# Reading an antibody interface on nuclear transport factor 2, one mutant at a time

The target is nuclear transport factor 2 from the fungus Clonostachys, a small protein best known for carrying Ran into the nucleus. The binder is an antibody Fv, one heavy and one light variable domain. Every structure and outcome here is computed by a prediction model; nothing is confirmed by experiment.

The site mixes two surfaces. One is greasy: target F41, F61, F99, F125, L127 and F129. The other is polar and charged: target E42, Q62, E63, D96 and K97. Residues are numbered sequentially along each chain, not by an antibody scheme.

Target sequence: MAAPDIPTLVTQFVENHYLPDYDRNRGIISKYYHPQAMLTFESENHVGSEAIQAKLNSLPFQEIRHDKPNVRVQPSVTDGFVIALITGHFEASGLDKPFGFSQVFQLKVPDTLQADQFLICNDVFLLAF

Starting antibody, the first working design: VH: EVQLQQSGAELVKPGASVKLSCTASGFTGRVYEMHWVKQRPEQGLEWIGRILPQDGYKKYDPKFQGKATITADTSSNSAYLQLSSLTSEDTAVYYCSRKDILSPDEYWGQGTLVTVSA VL: DIQMTQSPSSLSASLGGKVTITCKASQDIKNFLAWYQHKPGKGPRLLIHYASKLQPGIPSRFSGSGSGRDYSFSISNLEPEDIATYYCLQSKSISTFGGGTKLEIK

In silico complex, binder last:
């Protein structure tokens, strides 16, 4: 049986680790971010995993649930990194309809090739309509 | 220094229509709701409805269906409340508010007095 | 659709004291409830969202609690600037204000 390829591992990271942990306990999500990562959240830039955690904690949702997303993965020109485009929908407390989103990660591929050990270096998030 | 500036007081005759405006300045959020609220003299607040300008999604309290029409223009950062077939029951102060979707931020205009006088 | 019953309609309390205001919904609103302060000549001010979450910049002497259909709002250490009318607002299905509570300080 062949080892999973990188796109399969990235999809597992997003679907089985990042989004479920985001939905279950957003207060720990910074564990997936590089200490120097940048989040662009709509038009706001947040630099460093601590600032990113503070931004995500400030969101007004107490409960959130992501639907299964579409994930597309492309190698970066920089060795050891990949780009992931994520599109999907979520429902959240205080919202009276699902909202679409698009999100781009640049991910550092872990030497261990374990899906839960990817690090997010760049994160760009927009609501989609 | 964010601001919601509402249009000036209106004195109108029964049966007419009026269109109130609410203009935002200094805001940076892209996705937000604009709400309208009515307060008759010496009475409480009544929610009229809201619009999500990004996709035009609207909701109204059923008691304002046919009375109120909410619209928005993202290019001018404005929302509007049109009231039709005015009666004395429409004499009130009307407030707009802006509620961001992705933050706890919420702001209110100063209110616009509409007086319907025969 | 969803009716909100707010009690009491008026209150008189002393400086430094504590007051509690209640709202009861006609059905379960799953904590989609906010509390507003309204002073004459100004727009309403959001104090608390999602039943118990304090807005940024609002003093901790304001608090909210409750679940299901039954919700409470309290102000402790009353100050003169707390003279206002207070409203609950449900937002589970469209939005509906409670009838309001006028607070006076004697």
């Amino acid at each position: 049986m062949a080892a999973p390829d990188i796109p399969t591992l990235v999809t597992q990271f997003v679907e089985n680790h990042y989004l479920p942990d985001y939905d279950r306990n957003r207060g720990i999500i910074s564990k997936y971010y590089h200490p120097q990562a940048m989040l662009t959240f709509e038009s706001e830039n947040h630099v460093g995993s601590e600032a990113i955690q503070a931004k995500l904690n400030s969101l007004p949702f107490q409960e959130i649930r992501h639907d299964k997303p579409n994930v597309r993965v492309q190698p970066s020109v920089t060795d050891g990194f990949v780009i992931a485009l994520i599109t999907g929908h979520f429902e959240a407390s205080g919202l009276d309809k699902p909202f679409g989103f698009s999100q781009v990660f640049q991910l550092k591929v872990p030497d261990t090739l374990q899906a839960d050990q990817f690090l997010i270096c760049n994160d760009v998030f927009l609501l989609a309509f | 220094e964010v601001q919601l500036q509402q249009s000036g007081a209106e004195l109108v005759k029964p049966g007419a229509s009026v269109k109130l405006s609410c203009t935002a300045s200094g805001f940076t959020g892209r996705v937000y709701e604009m709400h309208w609220v009515k307060q008759r003299p010496e009475q409480g607040l009544e929610w009229i409805g809201r619009i999500l300008p990004q996709d035009g999604y609207k909701k109204y309290d059923p008691k304002f269906q046919g009375k109120a029409t909410i619209t928005a223009d993202t290019s001018s950062n404005s929302a509007y409340l049109q009231l039709s077939s005015l009666t004395s029951e429409d004499t009130a102060v009307y407030y707009c508010s802006r509620k961001d979707i992705l933050s706890p931020d919420e702001y209110w205009g100063q209110g616009t007095l509409v007086t319907v006088s025969a | 659709d969803i009716q909100m019953t707010q009690s009491p309609s008026s209150l008189s309390a002393s400086l430094g004291g504590k007051v509690t205001i209640t709202c009861k919904a006609s059905q379960d609103i799953k904590n989609f409830l906010a509390w507003y302060q309204h002073k004459p000549g100004k727009g309403p001010r959001l104090l608390i969202h999602y039943a118990s979450k304090l807005q940024p910049g609002i003093p901790s002497r304001f608090s909210g609690s409750g679940s299901g259909r039954d919700y409470s709002f309290s102000i402790s250490n009353l100050e003169p600037e707390d003279i206002a009318t207070y409203y609950c607002l449900q937002s589970k299905s469209i939005s509906t204000f409670g009838g309001g509570t006028k607070l006076e300080i004697k």

At the start, heavy R30 pairs with target E42, heavy R50 and K59 pair with D96, and heavy L102 sits among F41, F61 and L127. The light chain adds F32, Y50 and K53 around S93 and Q62.

## 1. Heavy Y57H + light S95H

Q: Heavy Y57, in CDR-H2, packs against target K97. Light S95, in CDR-L3, has no steady contact. What happens when both become histidine?

A: The mutant is expected to be a stronger binder and becomes the working design. Heavy H57 still packs on K97, and light H95 just reaches D96. Heavy I101 also gains L127, while heavy K59 trades its salt bridge with D96 for an H-bond to that residue's backbone. Perhaps the smaller ring suits K97 well enough, but the two mutations are not separated.

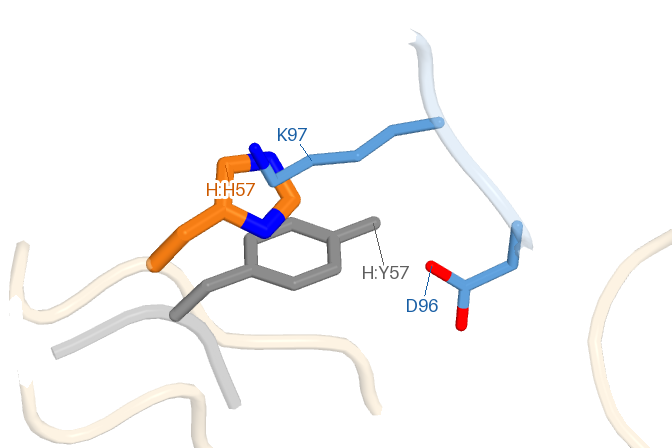
Close-up of heavy Y57H, with the old side chain gray, the new one orange, and target D96 and K97 blue. These views use one predicted model apiece and draw its polar contacts as dashes; some don't hold up in repeat predictions, and the text doesn't count them.

## 2. Heavy L52I

Q: Heavy L52, in CDR-H2, packs on target F99. Does it matter if the same number of carbons is branched differently?

A: By the model, this mutant is more likely to bind, and I52 joins the working design. It keeps F99 and adds contact with K97. The likely reason is shape: isoleucine is as greasy as leucine but branches closer to the backbone.

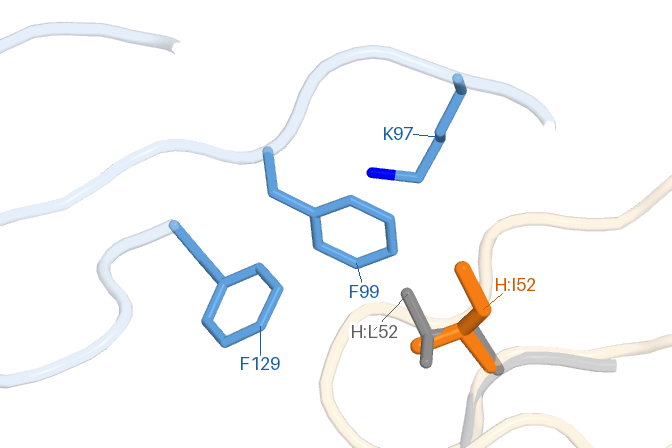
Close-up of heavy L52I, with target K97, F99 and F129.

## 3. Heavy Q54E + light F32I

Q: Heavy Q54, in CDR-H2, packs on target F129, and light F32, in CDR-L1, packs on S93. What follows from giving the first a negative charge and the second a smaller, non-aromatic side chain?

A: Very little: the mutant is expected to bind about as well, so the working design stays as it was. E54 still lies against F129, while I32 loses its steady contact. Heavy R30 also lets go of L126. The lost light-chain contact may simply be worth little here.

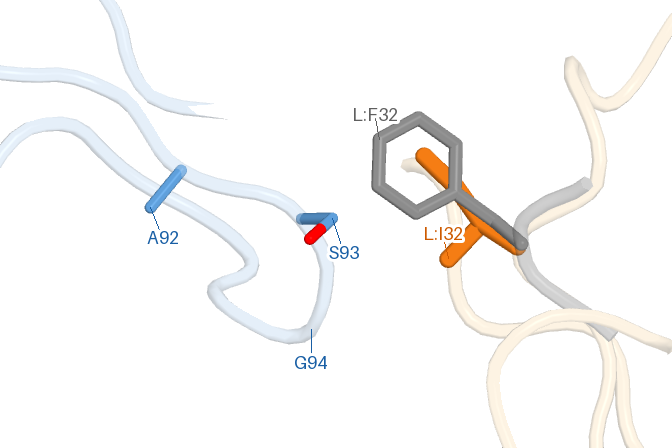
Close-up of light F32I, with target A92, S93 and G94.

## 4. Heavy G29S + heavy V31A

Q: Both positions are in CDR-H1. Heavy G29 has no steady contact, while heavy V31 packs on target L127 and F129. What does trimming the valine do, with a serine placed nearby?

A: This mutant is predicted to be the stronger binder, and both mutations are carried forward. S29 still touches nothing steadily, and A31 only grazes L127 and F129. Yet heavy R30, I52 and I101 all now pack on F129, while heavy D55 loses its salt bridge with K97. A smaller residue at 31 may leave room for these neighbors.

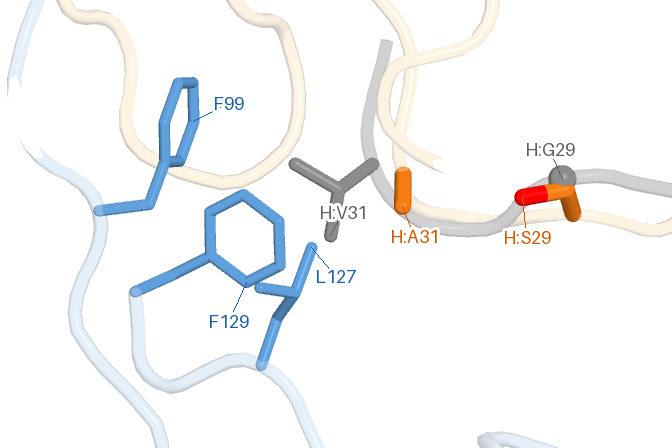
Close-up of heavy V31A and heavy G29S, with target F99, L127 and F129.

## 5. Heavy S103Y + light K53R

Q: Heavy S103, in CDR-H3, lightly touches target P60; light K53, in CDR-L2, packs on Q62. Would larger side chains that can form more H-bonds help?

A: The model says this mutant is less likely to bind, and the working design is kept. New contacts do appear: Y103 H-bonds to E44 and K55, and R53 adds an H-bond to Q62. Heavy K99 loses its H-bond to the backbone of G94. That loss may contribute, but the contacts do not fully explain the result.

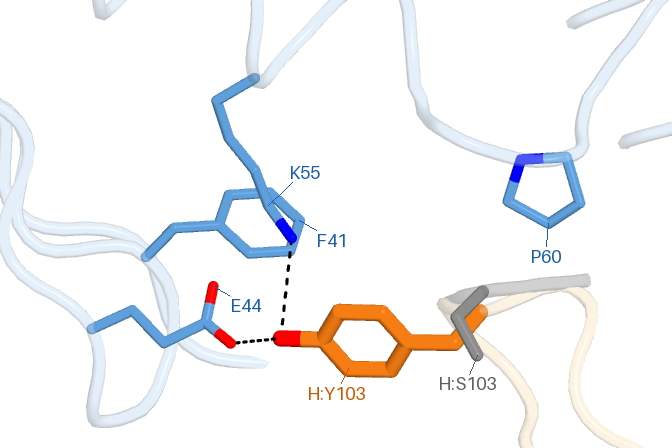
Close-up of heavy S103Y, with target F41, E44, K55 and P60.

## 6. Heavy K59H + heavy L102M

Q: Heavy K59, in CDR-H2, holds target D96 by packing and an H-bond to its backbone. Heavy L102, in CDR-H3, packs on F41, E42, F61 and L127. Can histidine and methionine stand in?

A: Together they are expected to make a far weaker binder, so neither is adopted. H59 still packs on D96 and H-bonds to it. M102 spreads over F41, L59, F61, F90, F125 and L127, with its own backbone H-bonding to K55. Elsewhere, contacts from heavy K99, I101 and P104 are lost. Histidine usually carries less positive charge than lysine, which may weaken the hold on D96, but the pair hides each mutation's share.

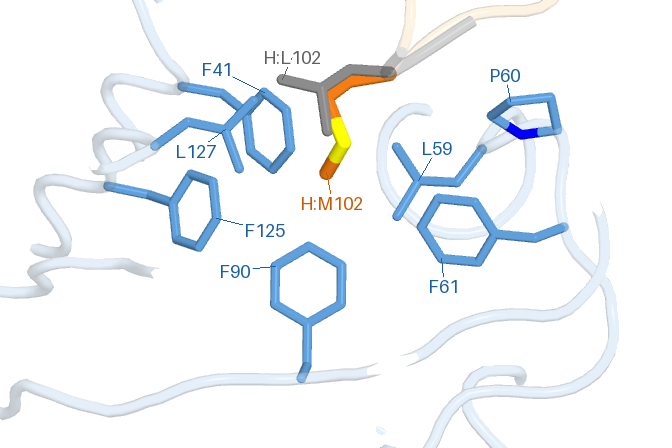
Close-up of heavy L102M, with target F41, L59, P60, F61, F90, F125 and L127.

## 7. Heavy H57Y + light S93G

Q: Heavy H57 packs on target K97, and light S93, in CDR-L3, grazes D96. What if tyrosine returns at 57 and the light-chain serine loses its side chain?

A: A weaker binder is expected, and the working design holds. Y57 packs on K97 as before, but light G93 has no steady contact. Heavy K59 and K99 lose H-bonds to the backbones of D96 and G94, and heavy I101 leaves L127. The bulkier tyrosine may disturb its surroundings, though glycine could share the blame.

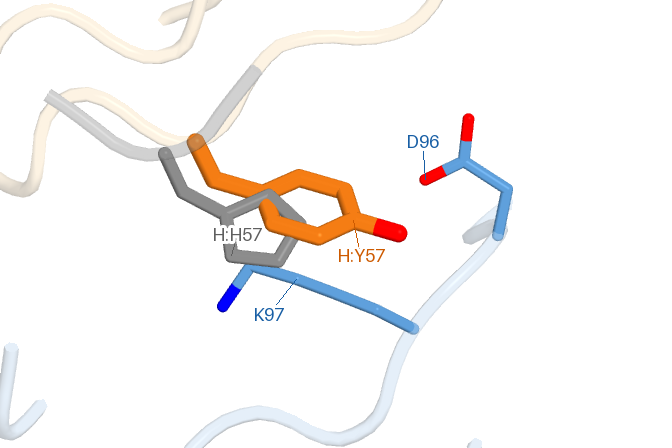
Close-up of heavy H57Y, with target D96 and K97.

## 8. Heavy R30K + heavy D55H

Q: Heavy R30, in CDR-H1, forms a salt bridge with target E42, H-bonds to the backbone of L127 and packs on F129. Heavy D55, in CDR-H2, also packs on F129. Is another positive residue enough at 30, with histidine at 55?

A: By the model, this mutant is far less likely to bind, and it is set aside. No reliable bound arrangement is predicted, so new contacts cannot be read. Lysine keeps the charge but lacks arginine's broad, flat end group, which may matter; D55H may matter too.

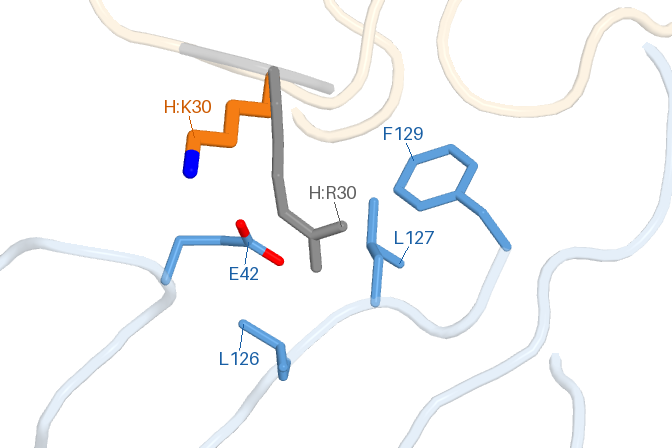
Heavy R30K laid onto the earlier design's pose, with target E42, L126, L127 and F129.

## 9. Heavy I52Y + heavy H57W

Q: Heavy I52 packs on target F99 and F129, and heavy H57 packs on K97. Do two large aromatic residues grip this patch better?

A: The mutant is predicted to be a far weaker binder, despite a busy list of contacts, and the working design remains. Y52 H-bonds to D96, including its backbone, and packs on D96, K97 and F99; W57 packs on D96 and K97. But residues 52 and 55 both leave F129. Extra bulk may cost the greasy fit more than the new contacts return.

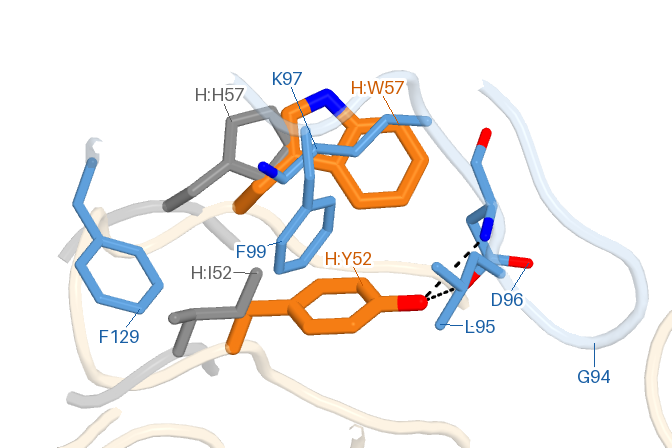
Close-up of heavy I52Y and heavy H57W, with target G94, L95, D96, K97, F99 and F129.

## 10. Light Y50K

Q: Light Y50, in CDR-L2, packs on target Q62, E63 and S93 and H-bonds to E63. Could a lysine do better beside that acidic residue?

A: It is expected to be a weaker binder, and Y50 stays. K50 H-bonds to the backbone of L59 and packs on P60 and Q62, without steady contact to E63 or S93. Light K53 also leaves Q62. Opposite charge alone does not secure E63, and the loss of tyrosine's contacts there is a plausible cause.

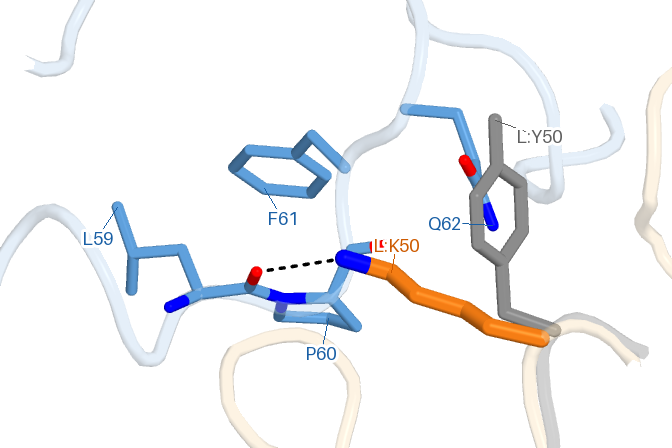
Light Y50K, with the old binder laid onto the new pose and target L59, P60, F61 and Q62.

## 11. Heavy Q54E + heavy H57Y

Q: Heavy Q54 packs on target F129 and heavy H57 on K97. What happens when glutamate and tyrosine appear here together?

A: The model makes this mutant far less likely to bind, so the working design is unchanged. Both new residues keep their predecessors' packing partners. The losses lie elsewhere: heavy K99 from the backbone of G94, I101 from L127, and L102 from E42. A loosened CDR-H3 may be the reason, but the contacts do not show which mutation is behind it.

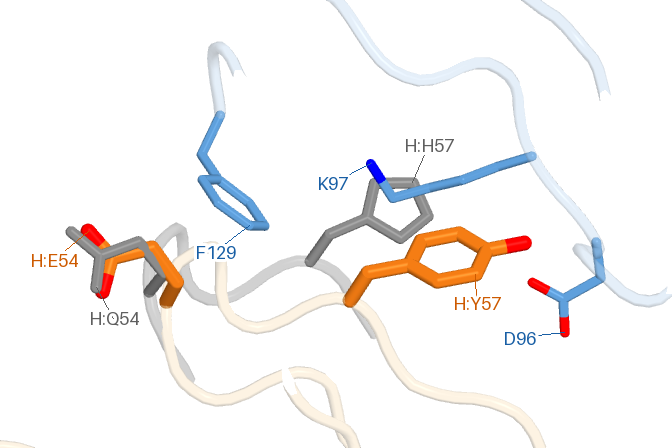
Close-up of heavy H57Y and heavy Q54E, with target D96, K97 and F129.

## 12. Heavy R30F

Q: Heavy R30 touches both charged E42 and greasy F129 on the target. Can phenylalanine, changed alone, live off the greasy side?

A: No, by prediction: a far weaker binder is expected, and R30 remains. F30 packs on S43 instead, and the salt bridge with E42 is gone. Heavy A31 does gain L127 and F129. Losing the positive charge opposite E42 is the likely reason.

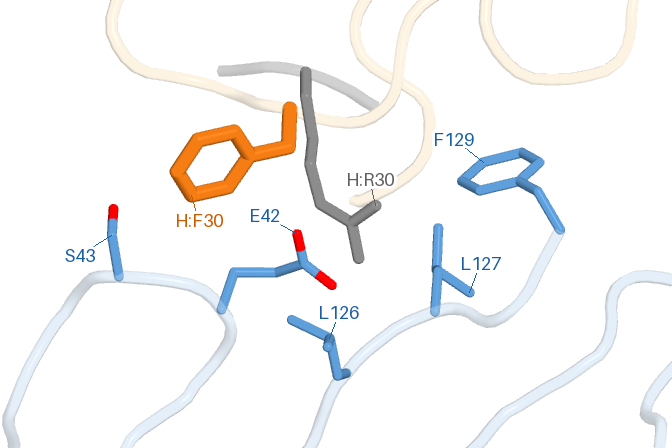
Close-up of heavy R30F, with target E42, S43, L126, L127 and F129.

## 13. Heavy H57W + light Y50N

Q: Heavy H57 packs on target K97; light Y50 packs on Q62, E63 and S93 and H-bonds to E63. What do a larger ring and a small polar residue do?

A: This mutant is expected to bind far more weakly and is not kept. W57 still packs on K97. N50 H-bonds to Q62 and to the backbone of P60, but no longer reaches E63 or S93. Asparagine is probably too short to replace tyrosine's contacts, though W57 may also contribute.

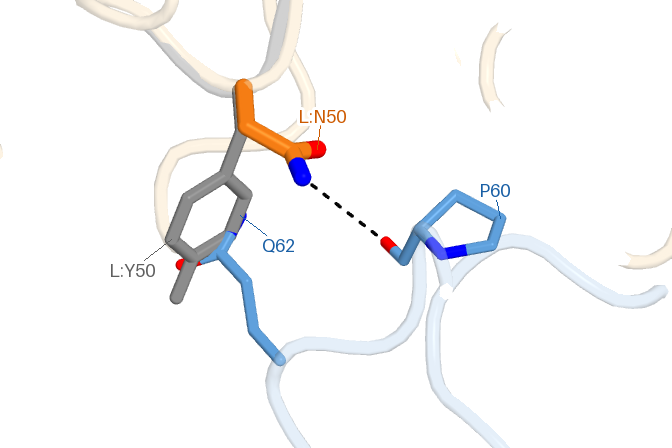
Light Y50N, with the old binder laid onto the new pose and target P60 and Q62.

## 14. Heavy I101V + light Y50E

Q: Heavy I101, in CDR-H3, packs on target L95, F99, L127 and F129; light Y50 keeps its contacts with Q62, E63 and S93. How does a slightly smaller residue fare alongside a negative one?

A: The mutant is less likely to bind, by the model, and the working design stands. V101 loses F129 but keeps its other three partners. E50 packs on F61 and H-bonds to S93 and the backbone of Q62, without contacting E63. Like charges near E63 may hurt, as may valine's smaller size.

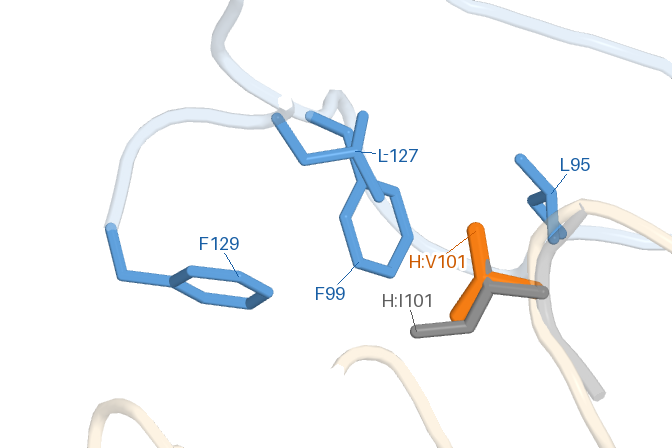
Close-up of heavy I101V, with target L95, F99, L127 and F129.

## 15. Heavy I52W + heavy L102Y

Q: Heavy I52 packs on target F99 and F129, and heavy L102 on F41, E42, F61 and L127. Can aromatic residues fill both places?

A: The prediction is a far weaker binder, and neither mutation is adopted. W52 packs on L95, K97 and F99 and H-bonds to D96, but leaves F129. Y102 H-bonds to E42 and packs on F41, E42 and L59, giving up F61 and L127. Both seem to trade greasy contact for polar contact, a plausible reason for the drop.

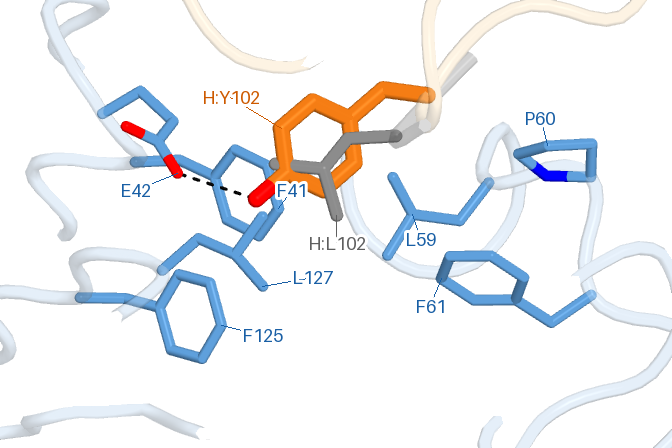
Close-up of heavy L102Y, with target F41, E42, L59, P60, F61, F125 and L127.

## 16. Heavy R30Y + heavy L102K

Q: Heavy R30 pairs with target E42, and heavy L102 sits among F41, F61 and L127. What if the charge leaves position 30 and a new one enters at 102?

A: The mutant is far less likely to bind, by the model, and the working design is retained. No trustworthy bound arrangement emerges, so its contacts remain unknown. A lysine among greasy residues and the loss of arginine's charge are both plausible causes.

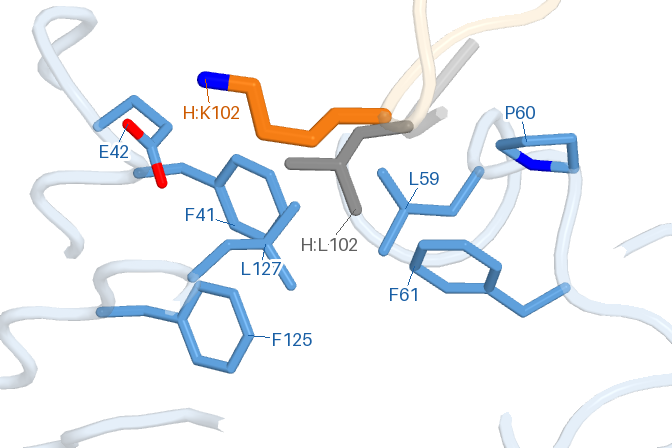
Close-up of heavy L102K, with target F41, E42, L59, P60, F61, F125 and L127.

## The final design

The best design overall is the one reached with heavy G29S + V31A, which also carries heavy L52I + Y57H and light S95H. It is predicted to be a far stronger binder than the starting antibody.

Final sequence: VH: EVQLQQSGAELVKPGASVKLSCTASGFTSRAYEMHWVKQRPEQGLEWIGRIIPQDGHKKYDPKFQGKATITADTSSNSAYLQLSSLTSEDTAVYYCSRKDILSPDEYWGQGTLVTVSA VL: DIQMTQSPSSLSASLGGKVTITCKASQDIKNFLAWYQHKPGKGPRLLIHYASKLQPGIPSRFSGSGSGRDYSFSISNLEPEDIATYYCLQSKSIHTFGGGTKLEIK

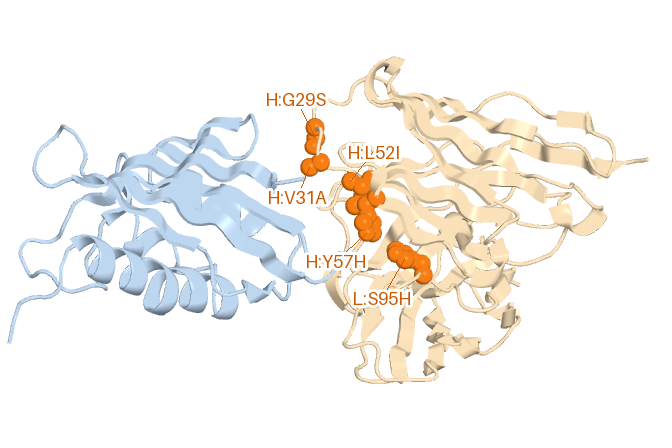
The whole final complex, with the target pale blue, the binder pale orange, and side chains that differ from the start as orange spheres.

## What this target wants from a binder

The predictions favor arginine at heavy 30, facing target E42 beside L127 and F129. Phenylalanine alone is enough to spoil it; lysine and tyrosine also do badly, but only in pairs.

At heavy 52, a compact, branched, greasy residue is favored against F99 and F129. Isoleucine improves on leucine by itself, while tyrosine and tryptophan appear only in poor pairs. Leucine at heavy 102 looks worth keeping among F41, F61 and L127: methionine, tyrosine and lysine all fare far worse, each with a partner mutation. Isoleucine at heavy 101 is also a sensible default, though valine is tried only with a light-chain change.

Light Y50 is best left as tyrosine beside Q62, E63 and S93. Lysine alone weakens the prediction, and asparagine and glutamate do no better in company. At heavy 57, histidine against K97 is favored over tyrosine and tryptophan, but never in isolation. Small residues at heavy 29 and 31 help as a pair.

Finally, more contacts do not guarantee a better design. The salt bridge between heavy D55 and target K97 is absent from the final design and returns in many weaker mutants. The predictions favor protecting the greasy fit around F99, L127 and F129 before adding bulk or new polar contacts.